A tryptophan and a neighbouring tyrosine, both on a helix, marked the site addressed by this nanobody (VHH). The target was an HTH marR-type domain-containing protein from Betaproteobacteria. All structures and binding changes described here were predicted by computation, not observed in experiments.

Target sequence: MDKTQTPFVSAYLRFLQLTKVVQALPDGQEMDANEQALLESVVLRWYENQPMTVREAISLAALGSPATLHKRITRLREKDMLSTLNLEGDRRAKFLIPTQRTLDFFQHLGQSMQQANTNQPA

Starting binder: QLQLVESGGGLVQAGGSMRLSCAASGSIDVFGMGWHRQAPGKQRELVAAILLDRINYDDSVKGRFTISRDNTKNTVYLQMNSLKVEDTAVYYCARAIGVLALQPYWGQGTQVTVSS

In silico complex, binder last:
Amino acid sequence: MDKTQTPFVSAYLRFLQLTKVVQALPDGQEMDANEQALLESVVLRWYENQPMTVREAISLAALGSPATLHKRITRLREKDMLSTLNLEGDRRAKFLIPTQRTLDFFQHLGQSMQQANTNQPA
Amino acid sequence: QLQLVESGGGLVQAGGSMRLSCAASGSIDVFGMGWHRQAPGKQRELVAAILLDRINYDDSVKGRFTISRDNTKNTVYLQMNSLKVEDTAVYYCARAIGVLALQPYWGQGTQVTVSS
């Protein structure tokens, strides 16, 4: 195979290099891979206009046990990456939405993807 | 407390154009924003909605209306072109968690009247 037929391998690897910087949060906190996976799942549902409740999020068996996921949600809320909102008239359903900090975090990831795709190092 | 203030409504001739604005008192970045309308004697109906880059329009306004947002100004716009008499309604700005998932928080509304 001609090496020029794998340009997307290099683009993805450049993206991974760039995102090592972004994974550290500005206030000295870090987001680990498991926290990021849960965050991405929750935010994708919000983006798809199907926001996830806390009850649904702790049921994501591919990401962990309910107890583990509940602790992970708590840590994401403490880091100001997720917030909750109750519906008027239904106090039992707590929906998870991203914060502005999460949108800023994903903005930086998106910028890294664009940079990696242009063959320009950071 | 969140406030949504609509402006830009009024009287316009059929075929004309009008731009509605909705200024929010706080950040709208993490919310779905939209426009609904209610004609006399009819139920309130969705006109257009926006969440990040995702945009949905009612079929009756596709190609004629454009929703947009400026998050630096916490403002949502509805550009209405090729207006028809049946577009006459009170237009309400709305904020929601997602476009369809939660009961919207409403503005006070602005009247749009399209004369033939």

Residues are numbered sequentially along each chain, not by an antibody scheme. At the start, the binder's CDR2 lay against the target's aromatic pair, Trp46 and Tyr47. CDR1 reached from Trp46 to target Ile97, Thr99, Gln100 and Leu103, while CDR3 covered the target's loop residues Asn49 and Pro51 and its hydrophobic Leu85, Leu87 and Phe95.

Carrying the first swap, Gln103 to Ile in CDR3, the binder was predicted to bind about like the starting design. Neither side chain made lasting contact with the target, which probably explains why exchanging a polar group for a hydrophobic one mattered little. The starting design remained the current lead.

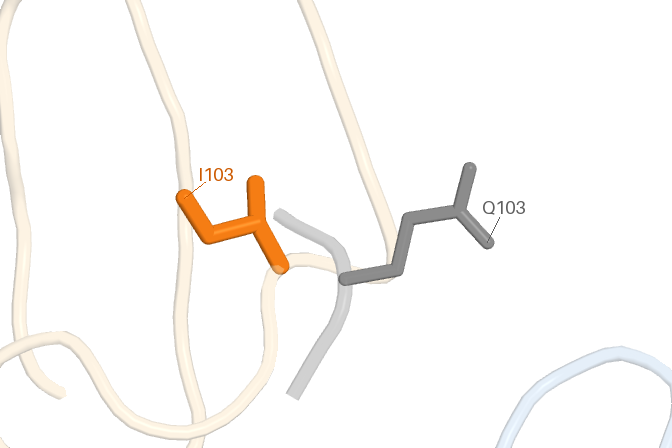
Binder Gln103 to Ile is shown with the old side chain gray and the new one orange; target residues, blue in the close-ups, were too distant to be drawn here. The close-ups each come from a single predicted structure, whose polar contacts are dashed; the text follows the consensus of the predictions, so the two can differ.

With Asp29 to Leu in CDR1, modelled binding was essentially unaffected. The aspartate had rested against target Gln100, whereas the leucine leaned on target Leu103. One contact apparently replaced another of similar worth, and the swap was not kept.

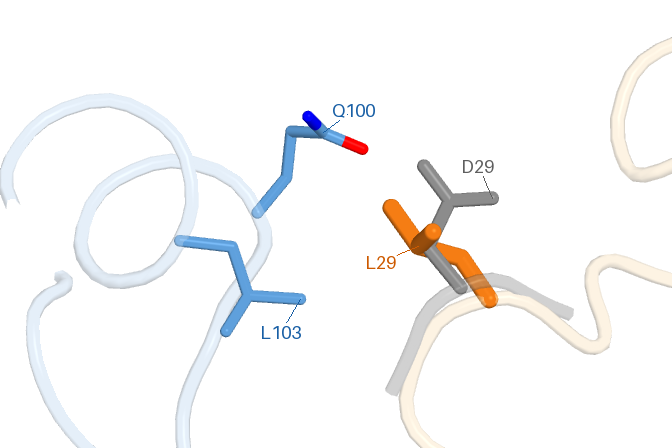
Binder Asp29 to Leu is shown with target Gln100 and Leu103.

Against the current lead, Gly98 to Leu in CDR3 lowered predicted affinity. The glycine had only grazed target Asn49, and the variant could not be placed reliably on the target. The loop may have needed glycine's small size or backbone freedom, and Gly98 stayed.

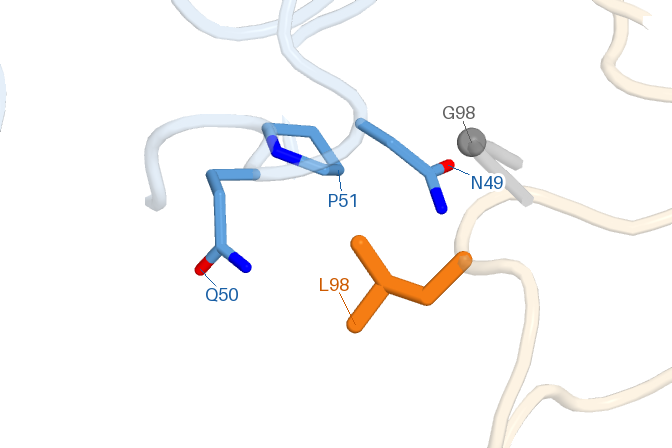
Binder Gly98 to Leu is shown with target Asn49, Gln50 and Pro51.

Bearing Asp53 to Gly in CDR2, the binder was expected to bind far worse than the current lead. The aspartate had formed a hydrogen bond with target Tyr47, and without it no dependable binding arrangement emerged. Glycine has no side chain to make such a bond and may also have loosened the loop.

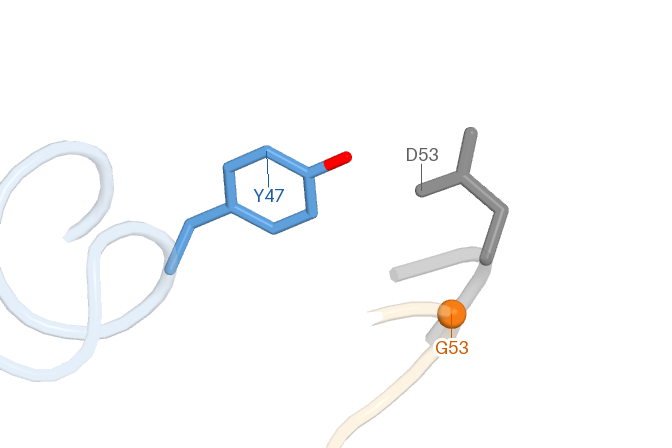
Binder Asp53 to Gly is shown with target Tyr47.

When Asp29 in CDR1 was changed to Ser, computed binding improved. Where aspartate had merely touched target Gln100, serine formed a hydrogen bond with it. A short hydroxyl side chain can donate to or accept from an amide, which plausibly accounted for the gain. This variant became the current lead.

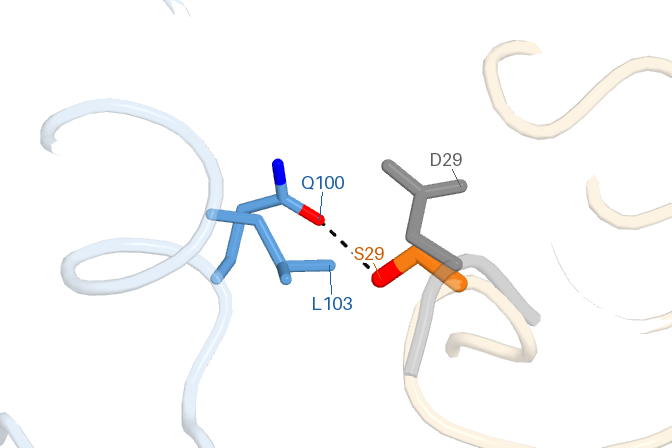
Binder Asp29 to Ser is shown with target Gln100 and Leu103.

From that baseline, Val99 to Ile in CDR3 raised predicted affinity, and the swap was carried forward. Both residues lay against target Asn49 and made a backbone hydrogen bond with it. The extra carbon may have fitted more closely, but the unchanged contacts did not explain the gain.

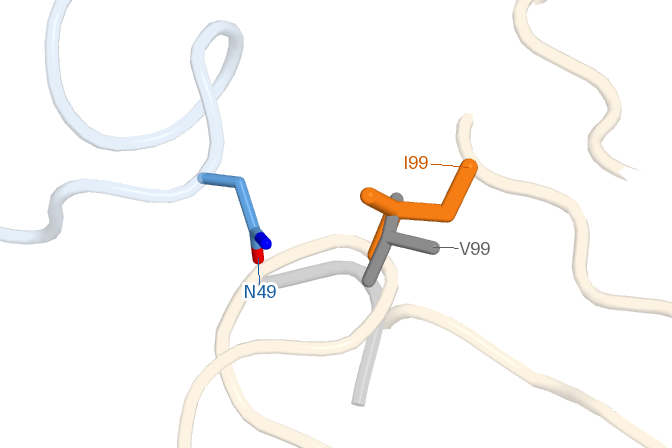
Binder Val99 to Ile is shown with target Asn49.

Carrying both Val30 to Trp in CDR1 and Ile99 to Tyr in CDR3, the binder was predicted to bind far worse than the current lead. Val30 had made a backbone hydrogen bond to target Trp46 and nestled against target Thr99 and Leu103, while Ile99 had engaged target Asn49. The variant found no reliable placement. Crowding by the large rings was a reasonable suspicion, although neither swap could be blamed alone.

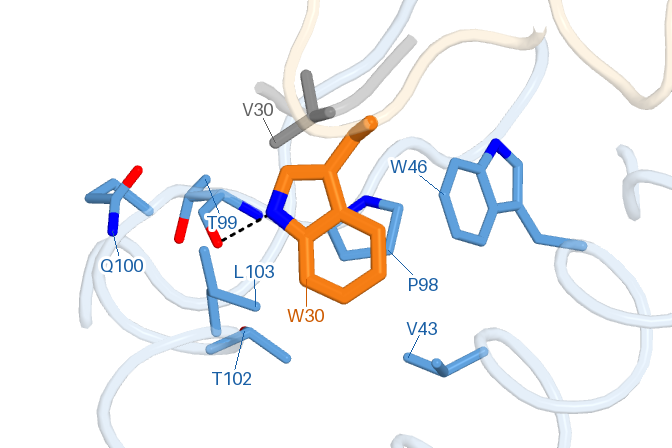
Binder Val30 to Trp is shown among target residues including Trp46, Thr99 and Leu103.

In the step pairing Val30 to Thr in CDR1 with Leu51 to Gly in CDR2, modelled binding suffered. Threonine, similar to valine in shape, kept the old contacts and added target Pro98. Glycine gave up leucine's packing against target Trp46 and only brushed Asn49. Despite some new packing elsewhere, binder Arg54 lost its hydrogen bond to the backbone of target Tyr47, and binder Ile99 lost its hold on Asn49. Removing the leucine seemed the likelier cause, but the swaps were not tested separately, and neither was kept.

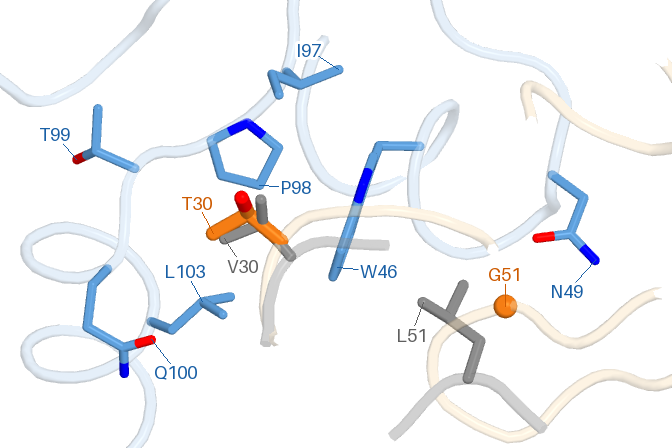
Binder Val30 to Thr and Leu51 to Gly are shown with target residues including Trp46, Asn49, Pro98, Thr99 and Leu103.

Relative to the current lead, Leu100 to Asn in CDR3 raised computed affinity. The backbone hydrogen bond to target Asn49 persisted, and the new side chain also hydrogen-bonded to that residue. An amide offers both a donor and an acceptor, so it probably suited this polar partner better than a hydrocarbon did. Asn100 joined Ser29 and Ile99 in the current lead.

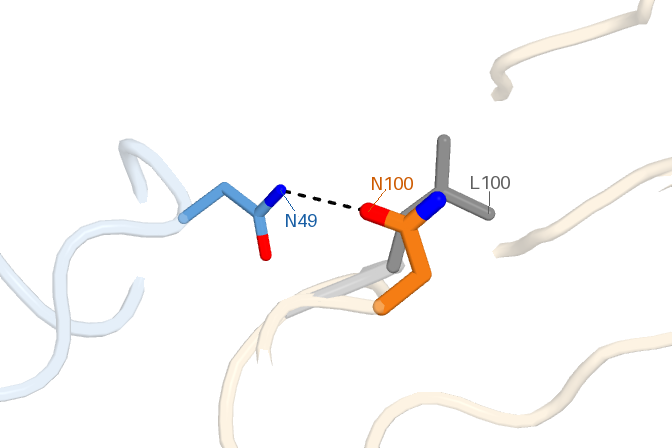
Binder Leu100 to Asn is shown with target Asn49.

Given Arg54 to Gly in CDR2 together with Gly98 to Glu in CDR3, the binder was expected to bind far worse. Arg54 had lain along target Tyr47 and bonded to its backbone, while Gly98 had skimmed target Trp46, Asn49 and Pro51. No trustworthy model of the complex resulted. Lost packing at the first position, a charge forced into close quarters at the second, or both could have been responsible.

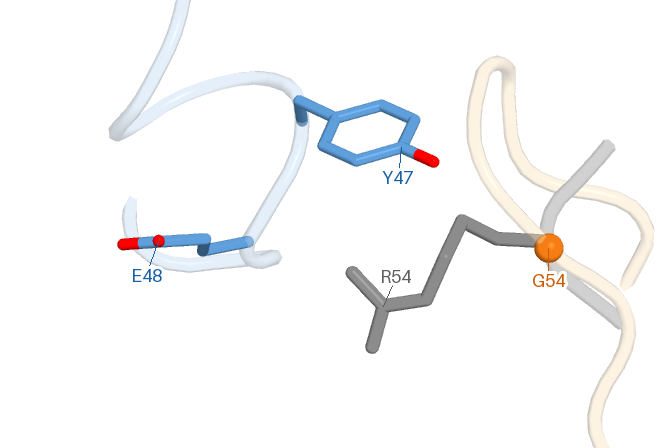
Binder Arg54 to Gly is shown with target Tyr47 and Glu48, the variant being superimposed on the earlier design's pose.

With Leu52 to Asn in CDR2, predicted binding suffered greatly. Leucine had touched both Trp46 and Tyr47 of the target, but asparagine reached only Trp46. In CDR3, binder Asn100 and Ala101 also lost hydrogen bonds to target Asn49. Hydrophobic cover over the aromatic pair therefore seemed to help seat the neighbouring loop as well.

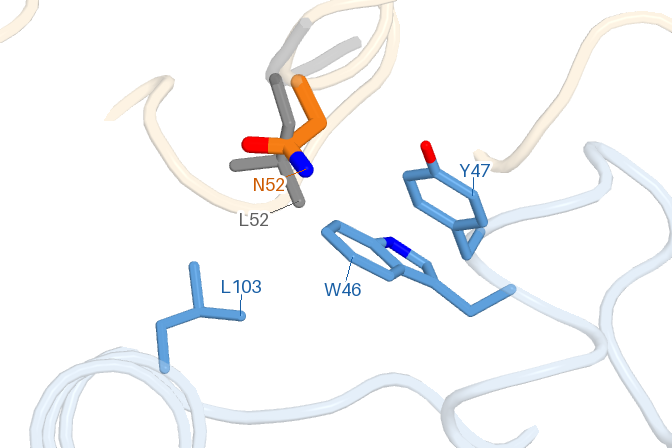
Binder Leu52 to Asn is shown with target Trp46, Tyr47 and Leu103.

Against the same lead, Phe31 to Met in CDR1 sharply lowered modelled affinity. The ring had rested on Ile97 in a target strand, whereas methionine found no stable contact. Binder Val30 lost its backbone bond to target Trp46, and binder Asn100 and Ala101 again lost bonds to Asn49. A rigid ring may have braced the interface in a way that a flexible chain could not.

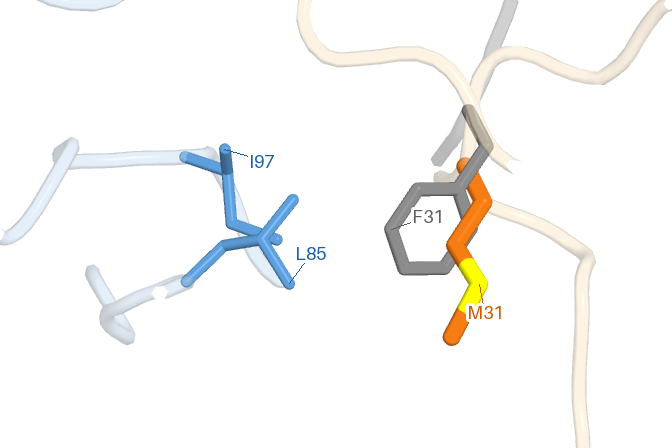
Binder Phe31 to Met is shown with target Leu85 and Ile97.

Carrying Ala101 to Arg in CDR3, the binder was predicted to bind much like the current lead. Arginine kept the backbone hydrogen bond to target Asn49 and the contact with target Pro51, though it no longer packed against Asn49. A position that works largely through its backbone can plausibly tolerate very different side chains. Alanine was retained.

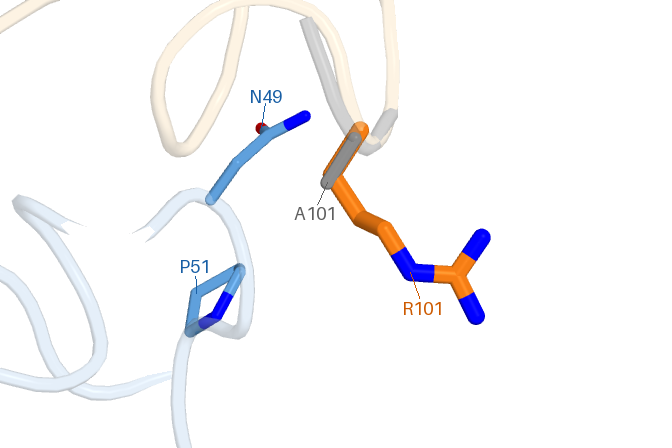
Binder Ala101 to Arg is shown with target Asn49 and Pro51.

When Arg54 to Trp in CDR2 was combined with Gly98 to Ile in CDR3, computed binding suffered badly. The variant could not be positioned with confidence, so what replaced arginine's contacts with target Tyr47 and glycine's light contacts around Asn49 was unknown. Every variant with a side chain at binder position 98 had fared worse, which suggested a lack of room, although the tryptophan may have contributed here.

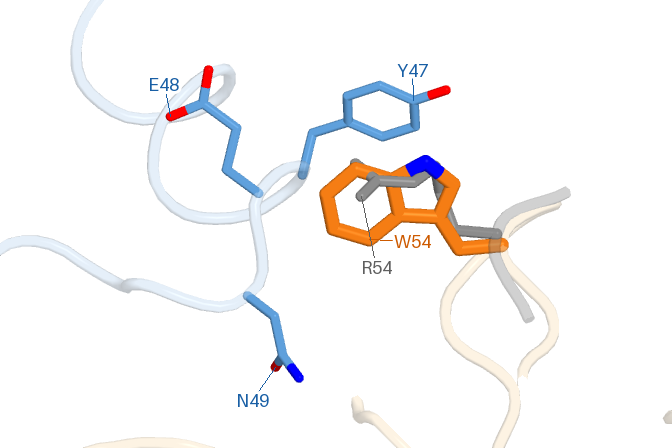
Binder Arg54 to Trp is shown with target Tyr47, Glu48 and Asn49.

With the current lead as the baseline, Ile99 to Val and Pro104 to Glu, both in CDR3, together raised predicted affinity and were adopted. Valine kept the same contacts with target Asn49. Glutamate settled against target Leu85, which proline had scarcely reached, and binder Phe31 also gained contact with Leu85. Because isoleucine had earlier outperformed valine, packing by the glutamate's carbon chain was a tempting explanation, but no variant isolated it.

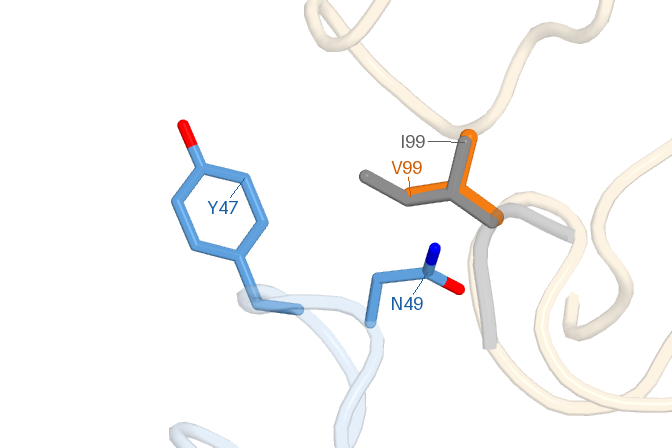
Binder Ile99 to Val is shown with target Tyr47 and Asn49.

Bearing Asn100 to Leu in CDR3, the binder was expected to bind far worse than this new lead. The backbone hydrogen bond to target Asn49 survived, but the side-chain bond disappeared. This reversal of an earlier step strengthened the inference that the pairing of amides mattered.

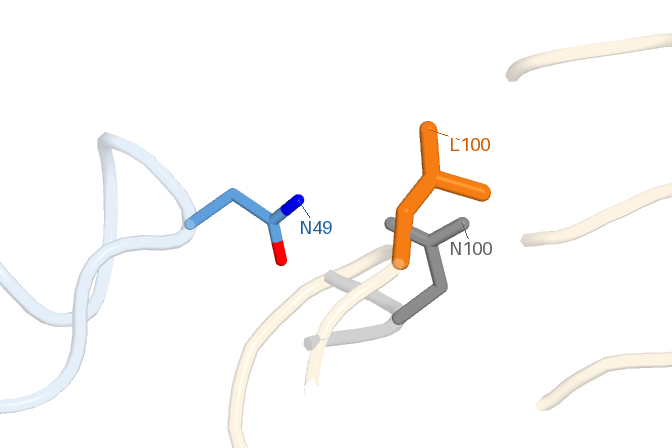
Binder Asn100 to Leu is shown with target Asn49.

With Ser29 to Ile in CDR1, modelled binding suffered. Isoleucine still touched target Gln100 but could not reproduce serine's hydrogen bond. Of the residues tried here, only serine had made that bond, a likely reason for its advantage, and it stayed.

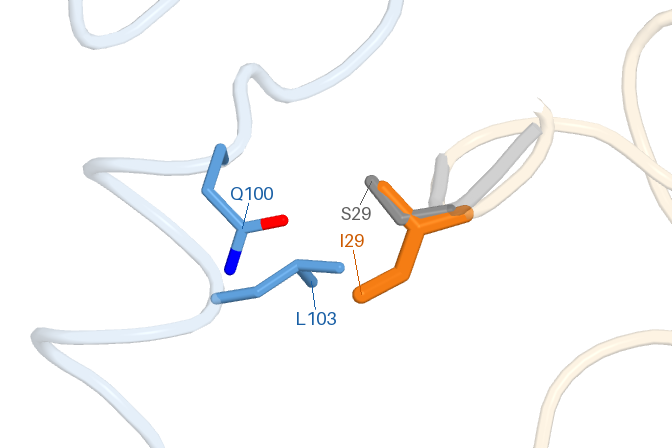
Binder Ser29 to Ile is shown with target Gln100 and Leu103.

Compared with the current lead, Arg54 to Leu in CDR2 kept predicted affinity near baseline and was not adopted. Leucine still lay against target Tyr47, although the hydrogen bond to its backbone was gone, as was binder Asp53's packing against the same residue. Arginine's charge and hydrogen bond thus appeared dispensable when its replacement still covered the tyrosine.

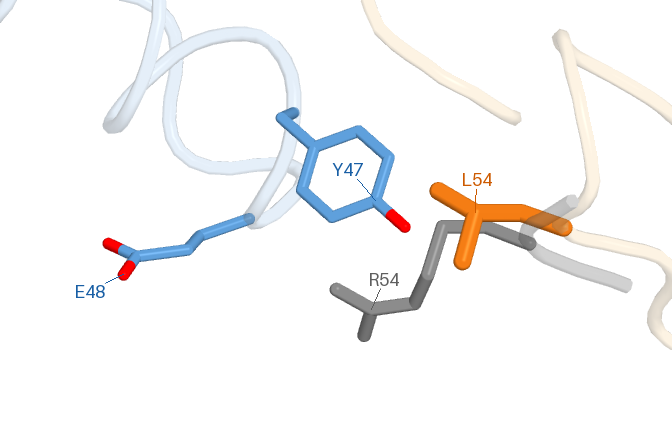
Binder Arg54 to Leu is shown with target Tyr47 and Glu48.

The best design overall differed from the start by Asp29 to Ser, Leu100 to Asn and Pro104 to Glu, position 99 having returned to valine. Its interface was modelled with confidence, and it was predicted to bind far better than the starting binder.

Final binder: QLQLVESGGGLVQAGGSMRLSCAASGSISVFGMGWHRQAPGKQRELVAAILLDRINYDDSVKGRFTISRDNTKNTVYLQMNSLKVEDTAVYYCARAIGVNALQEYWGQGTQVTVSS

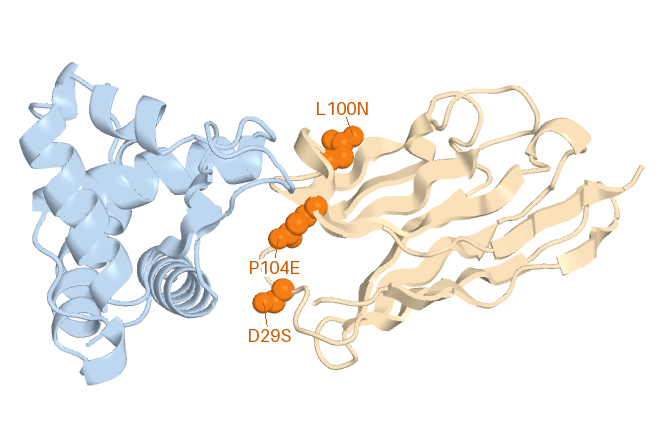
The whole final complex is shown with the target pale blue, the binder pale orange and the side chains that differ from the start as orange spheres.

Taken together, the predictions favored hydrophobic cover for the target's Trp46 and Tyr47, supplied by binder Leu52 and probably Leu51, with Asp53 hydrogen-bonding to the tyrosine and either Arg or Leu at position 54 resting against it. They favored an aromatic ring at binder position 31, facing target Leu85 and Ile97. Binder Ile97 and Leu102, never varied, and Glu104, never tested alone, completed the packing around target Leu85, Leu87 and Phe95.

At the target's amides, the predictions preferred small, neutral hydrogen-bonding partners: binder Ser29 for Gln100 and binder Asn100 for Asn49, which was also held by the CDR3 backbone at positions 99 to 101. They argued against enlarging binder Gly98, removing the Asp53 side chain, making Leu52 polar, replacing the Phe31 ring with a flexible chain, putting hydrophobic residues at positions 29 or 100, or placing bulky aromatics at positions 30 and 99 together.